A phenylalanine flanked by glutamates sits on a helix of ADP-heptose synthase from Brevibacillus, an aromatic ring amid acidic side chains. This surface is the target for a 115-residue nanobody.

The target sequence, possibly one domain of the protein: MSKPFVIEAIMLAIYGELMAPSQPVEYLIPASTIYELDEFIQSPEPIMPLAGDDQYVRKVMQEMSKFFSDPFNRKRLEKGLIAPWSKVPFTFPNGVTLTIVNGEDNAMWGEIFDPVETQLLLTSIRFEVPMITDQPDFQDRILEYVVPVQFYDVEDFEFALEQGISLKELQEP

The starting nanobody: QLQLVESGGGLVQAGGSMRLSCAASRNIIDYTLGWHRQAPGKQRELVAKINPRVAEYADSVKGRFTISRDNTKNTVYLQMNSLKVEDTAVYYCAAKRRHLYGVYWGQGTQVTVSS

Structure prediction before any mutation:
């Protein structure tokens, strides 16, 4: 049974381990973060400090953007993401499911969180699913303003997946 | 690709007020915006930042300076009150987007506070 997490699309490119999890996983990805990929791909500013890592991440983002832009997949998204909170899953043989979510337009936290951050929070709340985020400023604001969501750093992700394995087994090494 | 242009600097007497503006060449809604300053012979230091509308300030300017943004005009502002000679510096606008490593900088605007 796949454990679900809410995540931005770009994080799947930055952290390759998220696409090779130790157990089945479902990523709930707000559609707006898929549309963002081309902006990151075309950015003159690097995503990673080392040029080789930056080139690699950009290549992965290009492959993701190409996958969702493929006429068959694009048609699935266009037909499946009409209603607010509708979802379109893409399941892969390795046990990863990428589920694209059509978030409802909502300005509830517009003074505290930007539109992408807001979509991540609303998705997490709507489906009662924890988020994964590597952005310290975002994490700090979630805690300061007591937003009712659970989130994990990437470093904690594999630990959270392994909760289906007893805590005793994790502590023995 | 993102261009930032500061304006509003100049000469002001101690105790006076001044407002700096920074115009962005495109939409800045998903950027953290900030002001830094560099006095002669010193390193550039953070003055204030805002994301999206939550502000943070250097201790040396708390209570005197206010950062704000107008996303419809793609502009960030720094209102500087109770100015001191020590505030004399070139002030730089900065913008940072989630996941980008680098920071976009303006060319700077001179602020000179005379006694």
């Amino acid at each position: 049974m796949s454990k679900p997490f809410v995540i931005e699309a770009i994080m799947l490119a930055i952290y390759g381990e998220l696409m090779a999890p130790s157990q089945p996983v479902e990523y709930l990805i707000p559609a707006s973060t898929i549309y963002e990929l081309d902006e990151f791909i075309q950015s003159p500013e690097p995503i990673m400090p080392l040029a080789g890592d930056d080139q690699y991440v950009r290549k992965v983002m290009q492959e993701m953007s190409k996958f969702f832009s493929d006429p068959f997949n694009r048609k699935r998204l266009e037909k499946g993401l009409i209603a607010p909170w509708s979802k379109v899953p893409f399941t892969f043989p390795n046990g990863v499911t990428l589920t694209i979510v059509n978030g409802e337009d909502n300005a509830m936290w517009g003074e505290i969180f930007d539109p992408v951050e807001t979509q991540l929070l609303l998705t997490s709340i709507r489906f009662e699913v924890p988020m994964i985020t590597d952005q310290p400023d975002f994490q700090d604001r979630i805690l300061e303003y007591v937003v009712p969501v659970q989130f994990y750093d990437v470093e904690d992700f594999e630990f959270a997946l392994e909760q289906g394995i007893s805590l005793k087994e994790l502590q023995e090494p | 690709q993102l261009q930032l242009v500061e304006s509003g600097g100049g000469l002001v007497q101690a105790g006076g007020s001044m407002r700096l503006s920074c115009a962005a060449s495109r939409n800045i809604i998903d950027y953290t915006l900030g002001w830094h300053r560099q006095a002669p012979g010193k390193q550039r230091e953070l003055v204030a930042k805002i994301n999206p509308r939550v502000a943070e300030y250097a201790d040396s300017v708390k209570g005197r300076f206010t950062i704000s943004r107008d996303n419809t005009k793609n502009t960030v502002y720094l209102q500087m009150n109770s100015l001191k000679v020590e505030d004399t510096a070139v002030y730089y606008c900065a913008a940072k987007r989630r996941h980008l490593y680098g920071v976009y900088w303006g060319q700077g605007t001179q602020v000179t506070v005379s006694s």

All structures and binding outcomes here come from computation, not experiment. Residues are numbered sequentially along each chain, without an antibody scheme.

At the start, the nanobody's CDR3 loop covers that ring, the target's Phe40, while CDR2 lies along target residues Glu111 to Asp114. Each mutant is made from, and compared with, the best design so far, called the parent sequence.

Arg98Tyr, in CDR3, is predicted to be severely damaging. The arginine forms salt bridges with the target's Glu8, Glu36 and Asp114, whereas the mutant cannot be placed reliably on the target. A neutral ring probably cannot satisfy that cluster of negative charges.

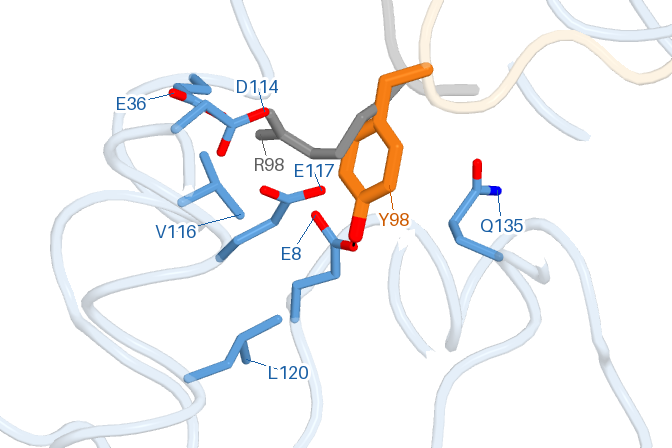
Arg98Tyr, with the old side chain gray, the new one orange, and target residues including Glu8, Glu36 and Asp114 blue. These views use one predicted model apiece and draw its polar contacts as dashes; a bond that most other predictions lack is treated as absent in the text.

Ile29Leu, in CDR1, is predicted to be neutral. Neither side chain keeps a steady hold on the target, and the parent sequence stays as it is.

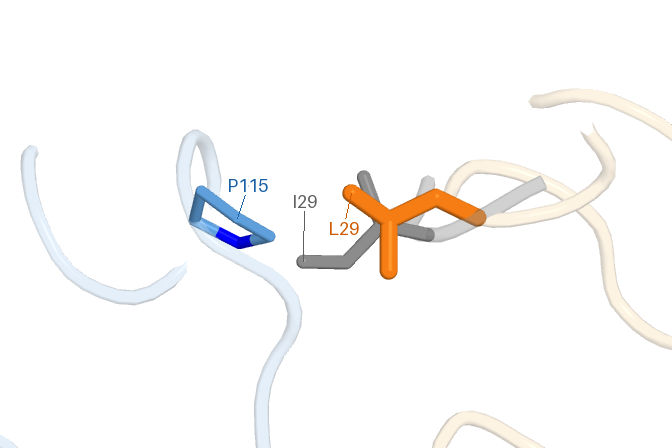
Ile29Leu with the target's Pro115.

Asp30Thr, also in CDR1, is expected to help. The aspartate sits near the like charge of the target's Glu39, while threonine rests against the target's Asp114. Relief of repulsion is a plausible reason, though other contacts shift too, including a new salt bridge from binder Arg98 to target Glu117. Thr30 is carried forward.

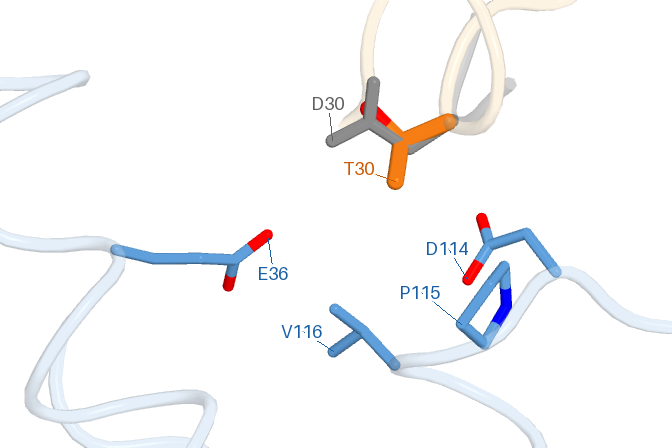
Asp30Thr among the target's Glu36, Asp114, Pro115 and Val116.

The CDR3 mutant Arg97Gly/Tyr101Glu is far less likely to bind, by the model. In the parent sequence, Arg97 pairs with the target's Glu36 and Glu39 and leans on Phe40, while Tyr101 lies against the target's Pro46 and Pro49. No convincing arrangement emerges for the mutant. Both replacements make the loop more negative against an acidic surface, so either could be responsible.

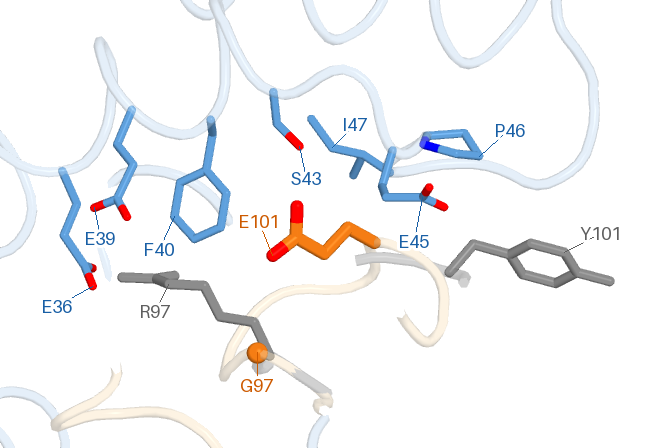
Arg97Gly/Tyr101Glu overlaid on the earlier design's pose, with the target's Glu36, Glu39, Phe40 and Pro46.

Arg97Asn is predicted to diminish binding sharply. Once more, the nanobody finds no dependable position. Asparagine is short and uncharged, which suggests that arginine's reach and its pairing with the target's Glu36 and Glu39 help anchor the loop.

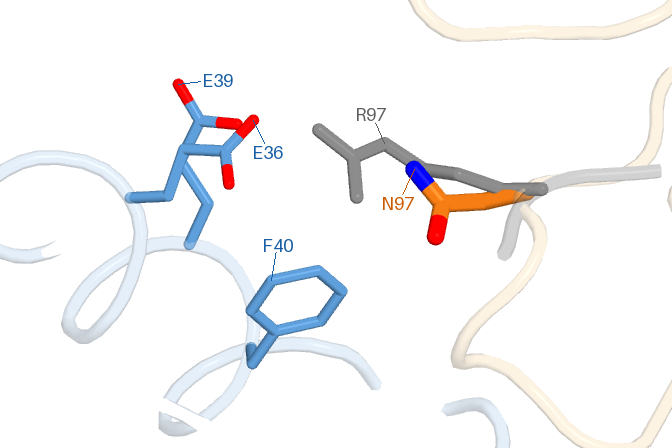
Arg97Asn beside the target's Glu36, Glu39 and Phe40.

Asn51His/Gly102Asn is predicted to boost binding. In CDR2, Asn51 hydrogen-bonds to the target's Asp137; histidine instead bonds to Asp114 and Glu117 and touches Arg141. In CDR3, Gly102 only grazes the target, whereas asparagine hydrogen-bonds to its Glu45 and rests on Pro46. Both offer donors to acidic groups, but this mutant cannot separate their contributions. Both join the parent sequence.

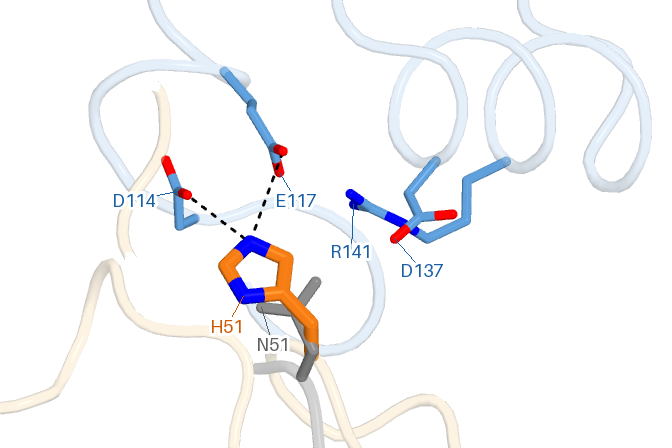
Asn51His with the target's Asp114, Glu117, Asp137 and Arg141.

The CDR2 pair His51Tyr/Arg53Phe is expected to hurt badly. Tyrosine still touches the target's Arg141 but loses the hydrogen bonds to Asp114 and Glu117. Phenylalanine keeps Arg53's backbone hydrogen bond with the target's Glu111 but cannot form its salt bridge. Either loss of polar pairing could explain the drop.

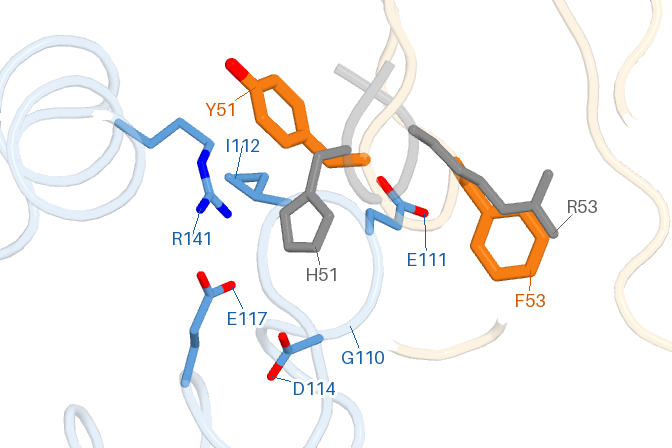
His51Tyr/Arg53Phe near the target's Glu111, Asp114, Glu117 and Arg141.

Arg53Gly is predicted to be strongly deleterious. The salt bridge, packing and backbone hydrogen bond with the target's Glu111 give way to a faint touch, and binder His51 lets go of target Asp114. Glycine may loosen the whole loop as well as removing a useful charge.

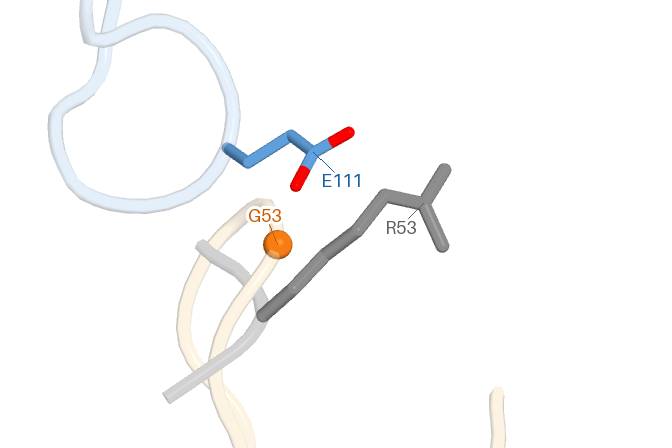
Arg53Gly next to the target's Glu111.

Pro52Ala, in CDR2, is predicted to be advantageous. Proline contacts the target's Glu111, Ile112 and Phe113, and alanine retains Ile112 and Phe113. The binder's His51 and Arg98 gain packing against target Glu117, while its Lys49 and Val54 lose contacts. The loop may settle differently, but these mixed changes do not clearly explain the gain. Ala52 is kept.

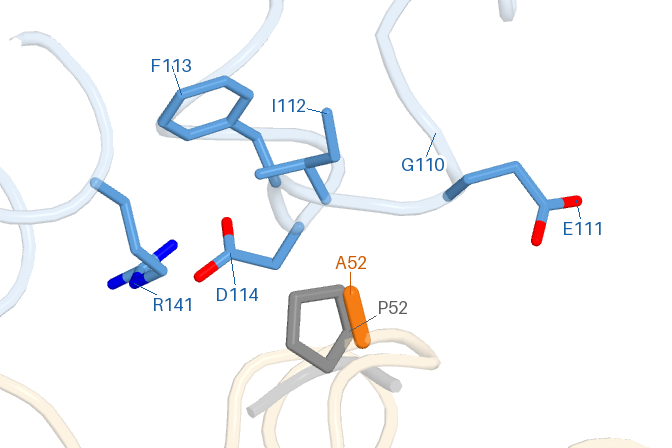
Pro52Ala alongside the target's Glu111, Ile112 and Phe113.

Ile29Leu/Tyr101Arg is predicted to be tolerated, with no clear change. Ile29 by now touches the target's Pro115, and leucine does likewise. Arginine reproduces tyrosine's backbone hydrogen bond with the target's Pro46 and its packing from Pro46 to Pro49, so the ring appears dispensable. Neither replacement is adopted.

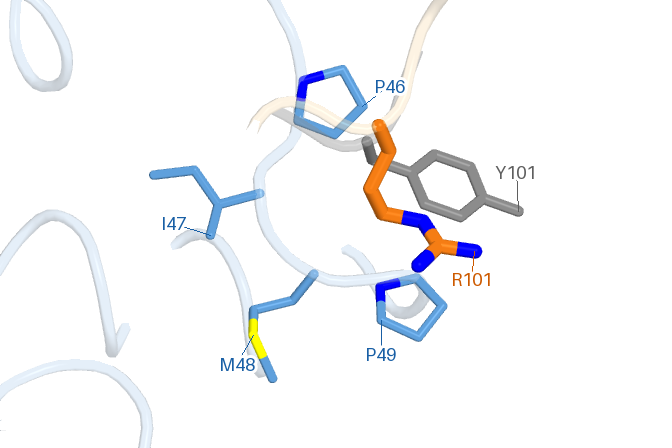
Tyr101Arg along the target's Pro46, Ile47, Met48 and Pro49.

With His51Arg/Tyr101Phe, the nanobody is less likely to bind, by the model. Arginine trades histidine's hydrogen bonds to the target's Asp114 and Glu117 for a salt bridge with Asp137, and comes close to the positive Arg141. Phenylalanine keeps the backbone bond but loses contact with the target's Ile47 and Met48. The cost could come from either position.

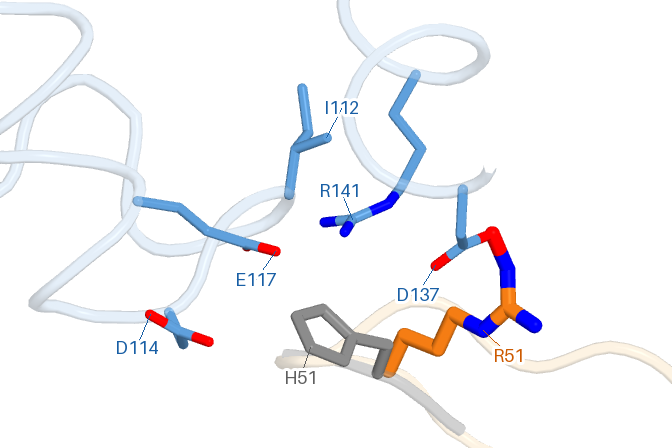
His51Arg amid the target's Asp114, Glu117, Asp137 and Arg141.

Tyr101Gln is expected to make little difference. Glutamine preserves the backbone bond and packing along the target's Pro46 to Pro49, and adds a hydrogen bond to the backbone of Ile47. This stretch seems to accept quite different side chains, and Tyr101 stays.

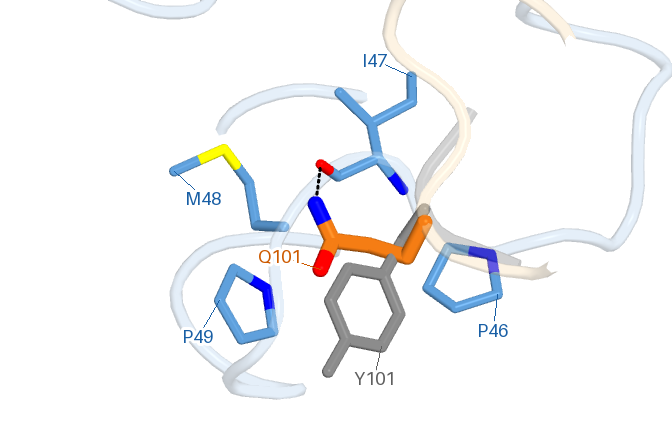
Tyr101Gln with the target's loop from Pro46 to Pro49.

Thr30Trp/Arg98Met is predicted to be highly damaging. Tryptophan touches the target's Pro115 in place of Asp114. Methionine still meets the target's Gln135 but forfeits the salt bridges to Glu8, Asp114 and Glu117. Lost charge would fit the Arg98Tyr result, although the bulky tryptophan may contribute.

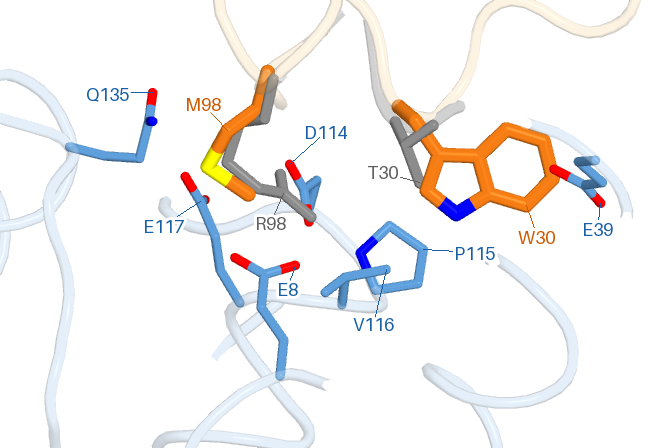
Thr30Trp/Arg98Met with the target's Glu8, Asp114, Pro115, Glu117 and Gln135.

His51Asn is predicted to diminish binding. Restoring the original residue exchanges the hydrogen bonds to the target's Asp114 and Glu117 for a bond to Asp137. Because binder Asn102 remains, this mutant isolates a predicted benefit of the histidine itself.

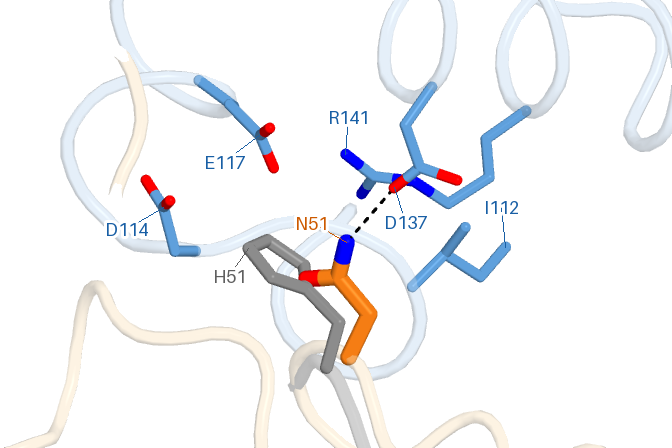
His51Asn near the target's Asp114, Glu117 and Asp137.

His51Asp is expected to hurt greatly. Aspartate gains a salt bridge with the target's Arg141, but loses the bonds to Asp114 and Glu117 and approaches the negative Asp137. In such acidic surroundings, the lost bonds and added repulsion probably outweigh the new pairing.

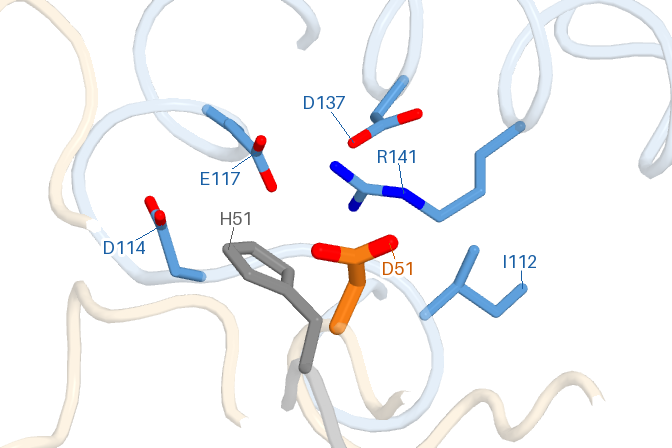
His51Asp among the target's Asp114, Glu117, Asp137 and Arg141.

The best design overall carries Asp30Thr/Asn51His/Pro52Ala/Gly102Asn. By the model, it is far more likely to bind than the starting nanobody, and its interface is predicted with confidence.

Its sequence: QLQLVESGGGLVQAGGSMRLSCAASRNIITYTLGWHRQAPGKQRELVAKIHARVAEYADSVKGRFTISRDNTKNTVYLQMNSLKVEDTAVYYCAAKRRHLYNVYWGQGTQVTVSS

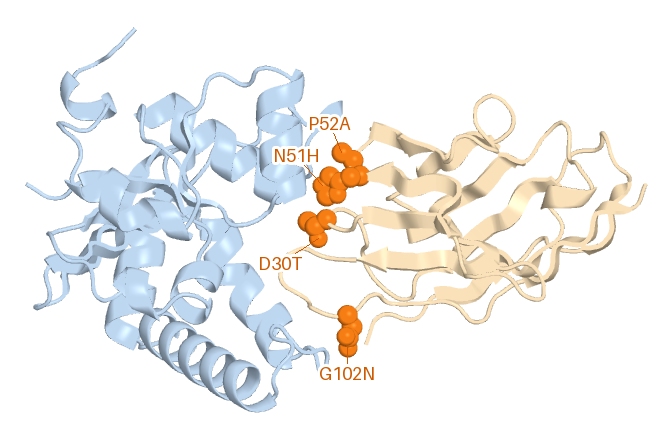
The final complex, with the target pale blue, the binder pale orange, and side chains that differ from the start as orange spheres.

For this target, the predictions favor positive charges and hydrogen-bond donors placed against particular acidic groups. The binder's arginines appear to carry the interface: Arg97 at the target's Glu36 and Glu39, Arg98 at its Glu8, Asp114 and Glu117, and Arg53 at its Glu111. Every mutant that removes one fares far worse. Binder position 51 prefers histidine, which reaches target Asp114 and Glu117 as none of the tested alternatives does, even arginine. The binder's His99 and Leu100 cover target Phe40, but their importance is untested.

Elsewhere on the binder, the predictions favor uncharged threonine over aspartate at 30 and alanine over proline at 52. Asn102 offers a donor to target Glu45, though its own effect is never isolated. Position 101 accepts tyrosine, glutamine or arginine, each keeping the backbone bond and the packing along the target's loop. The changes to avoid are acidic side chains beside the target's own, and neutral replacements, however large, for the salt-bridging arginines.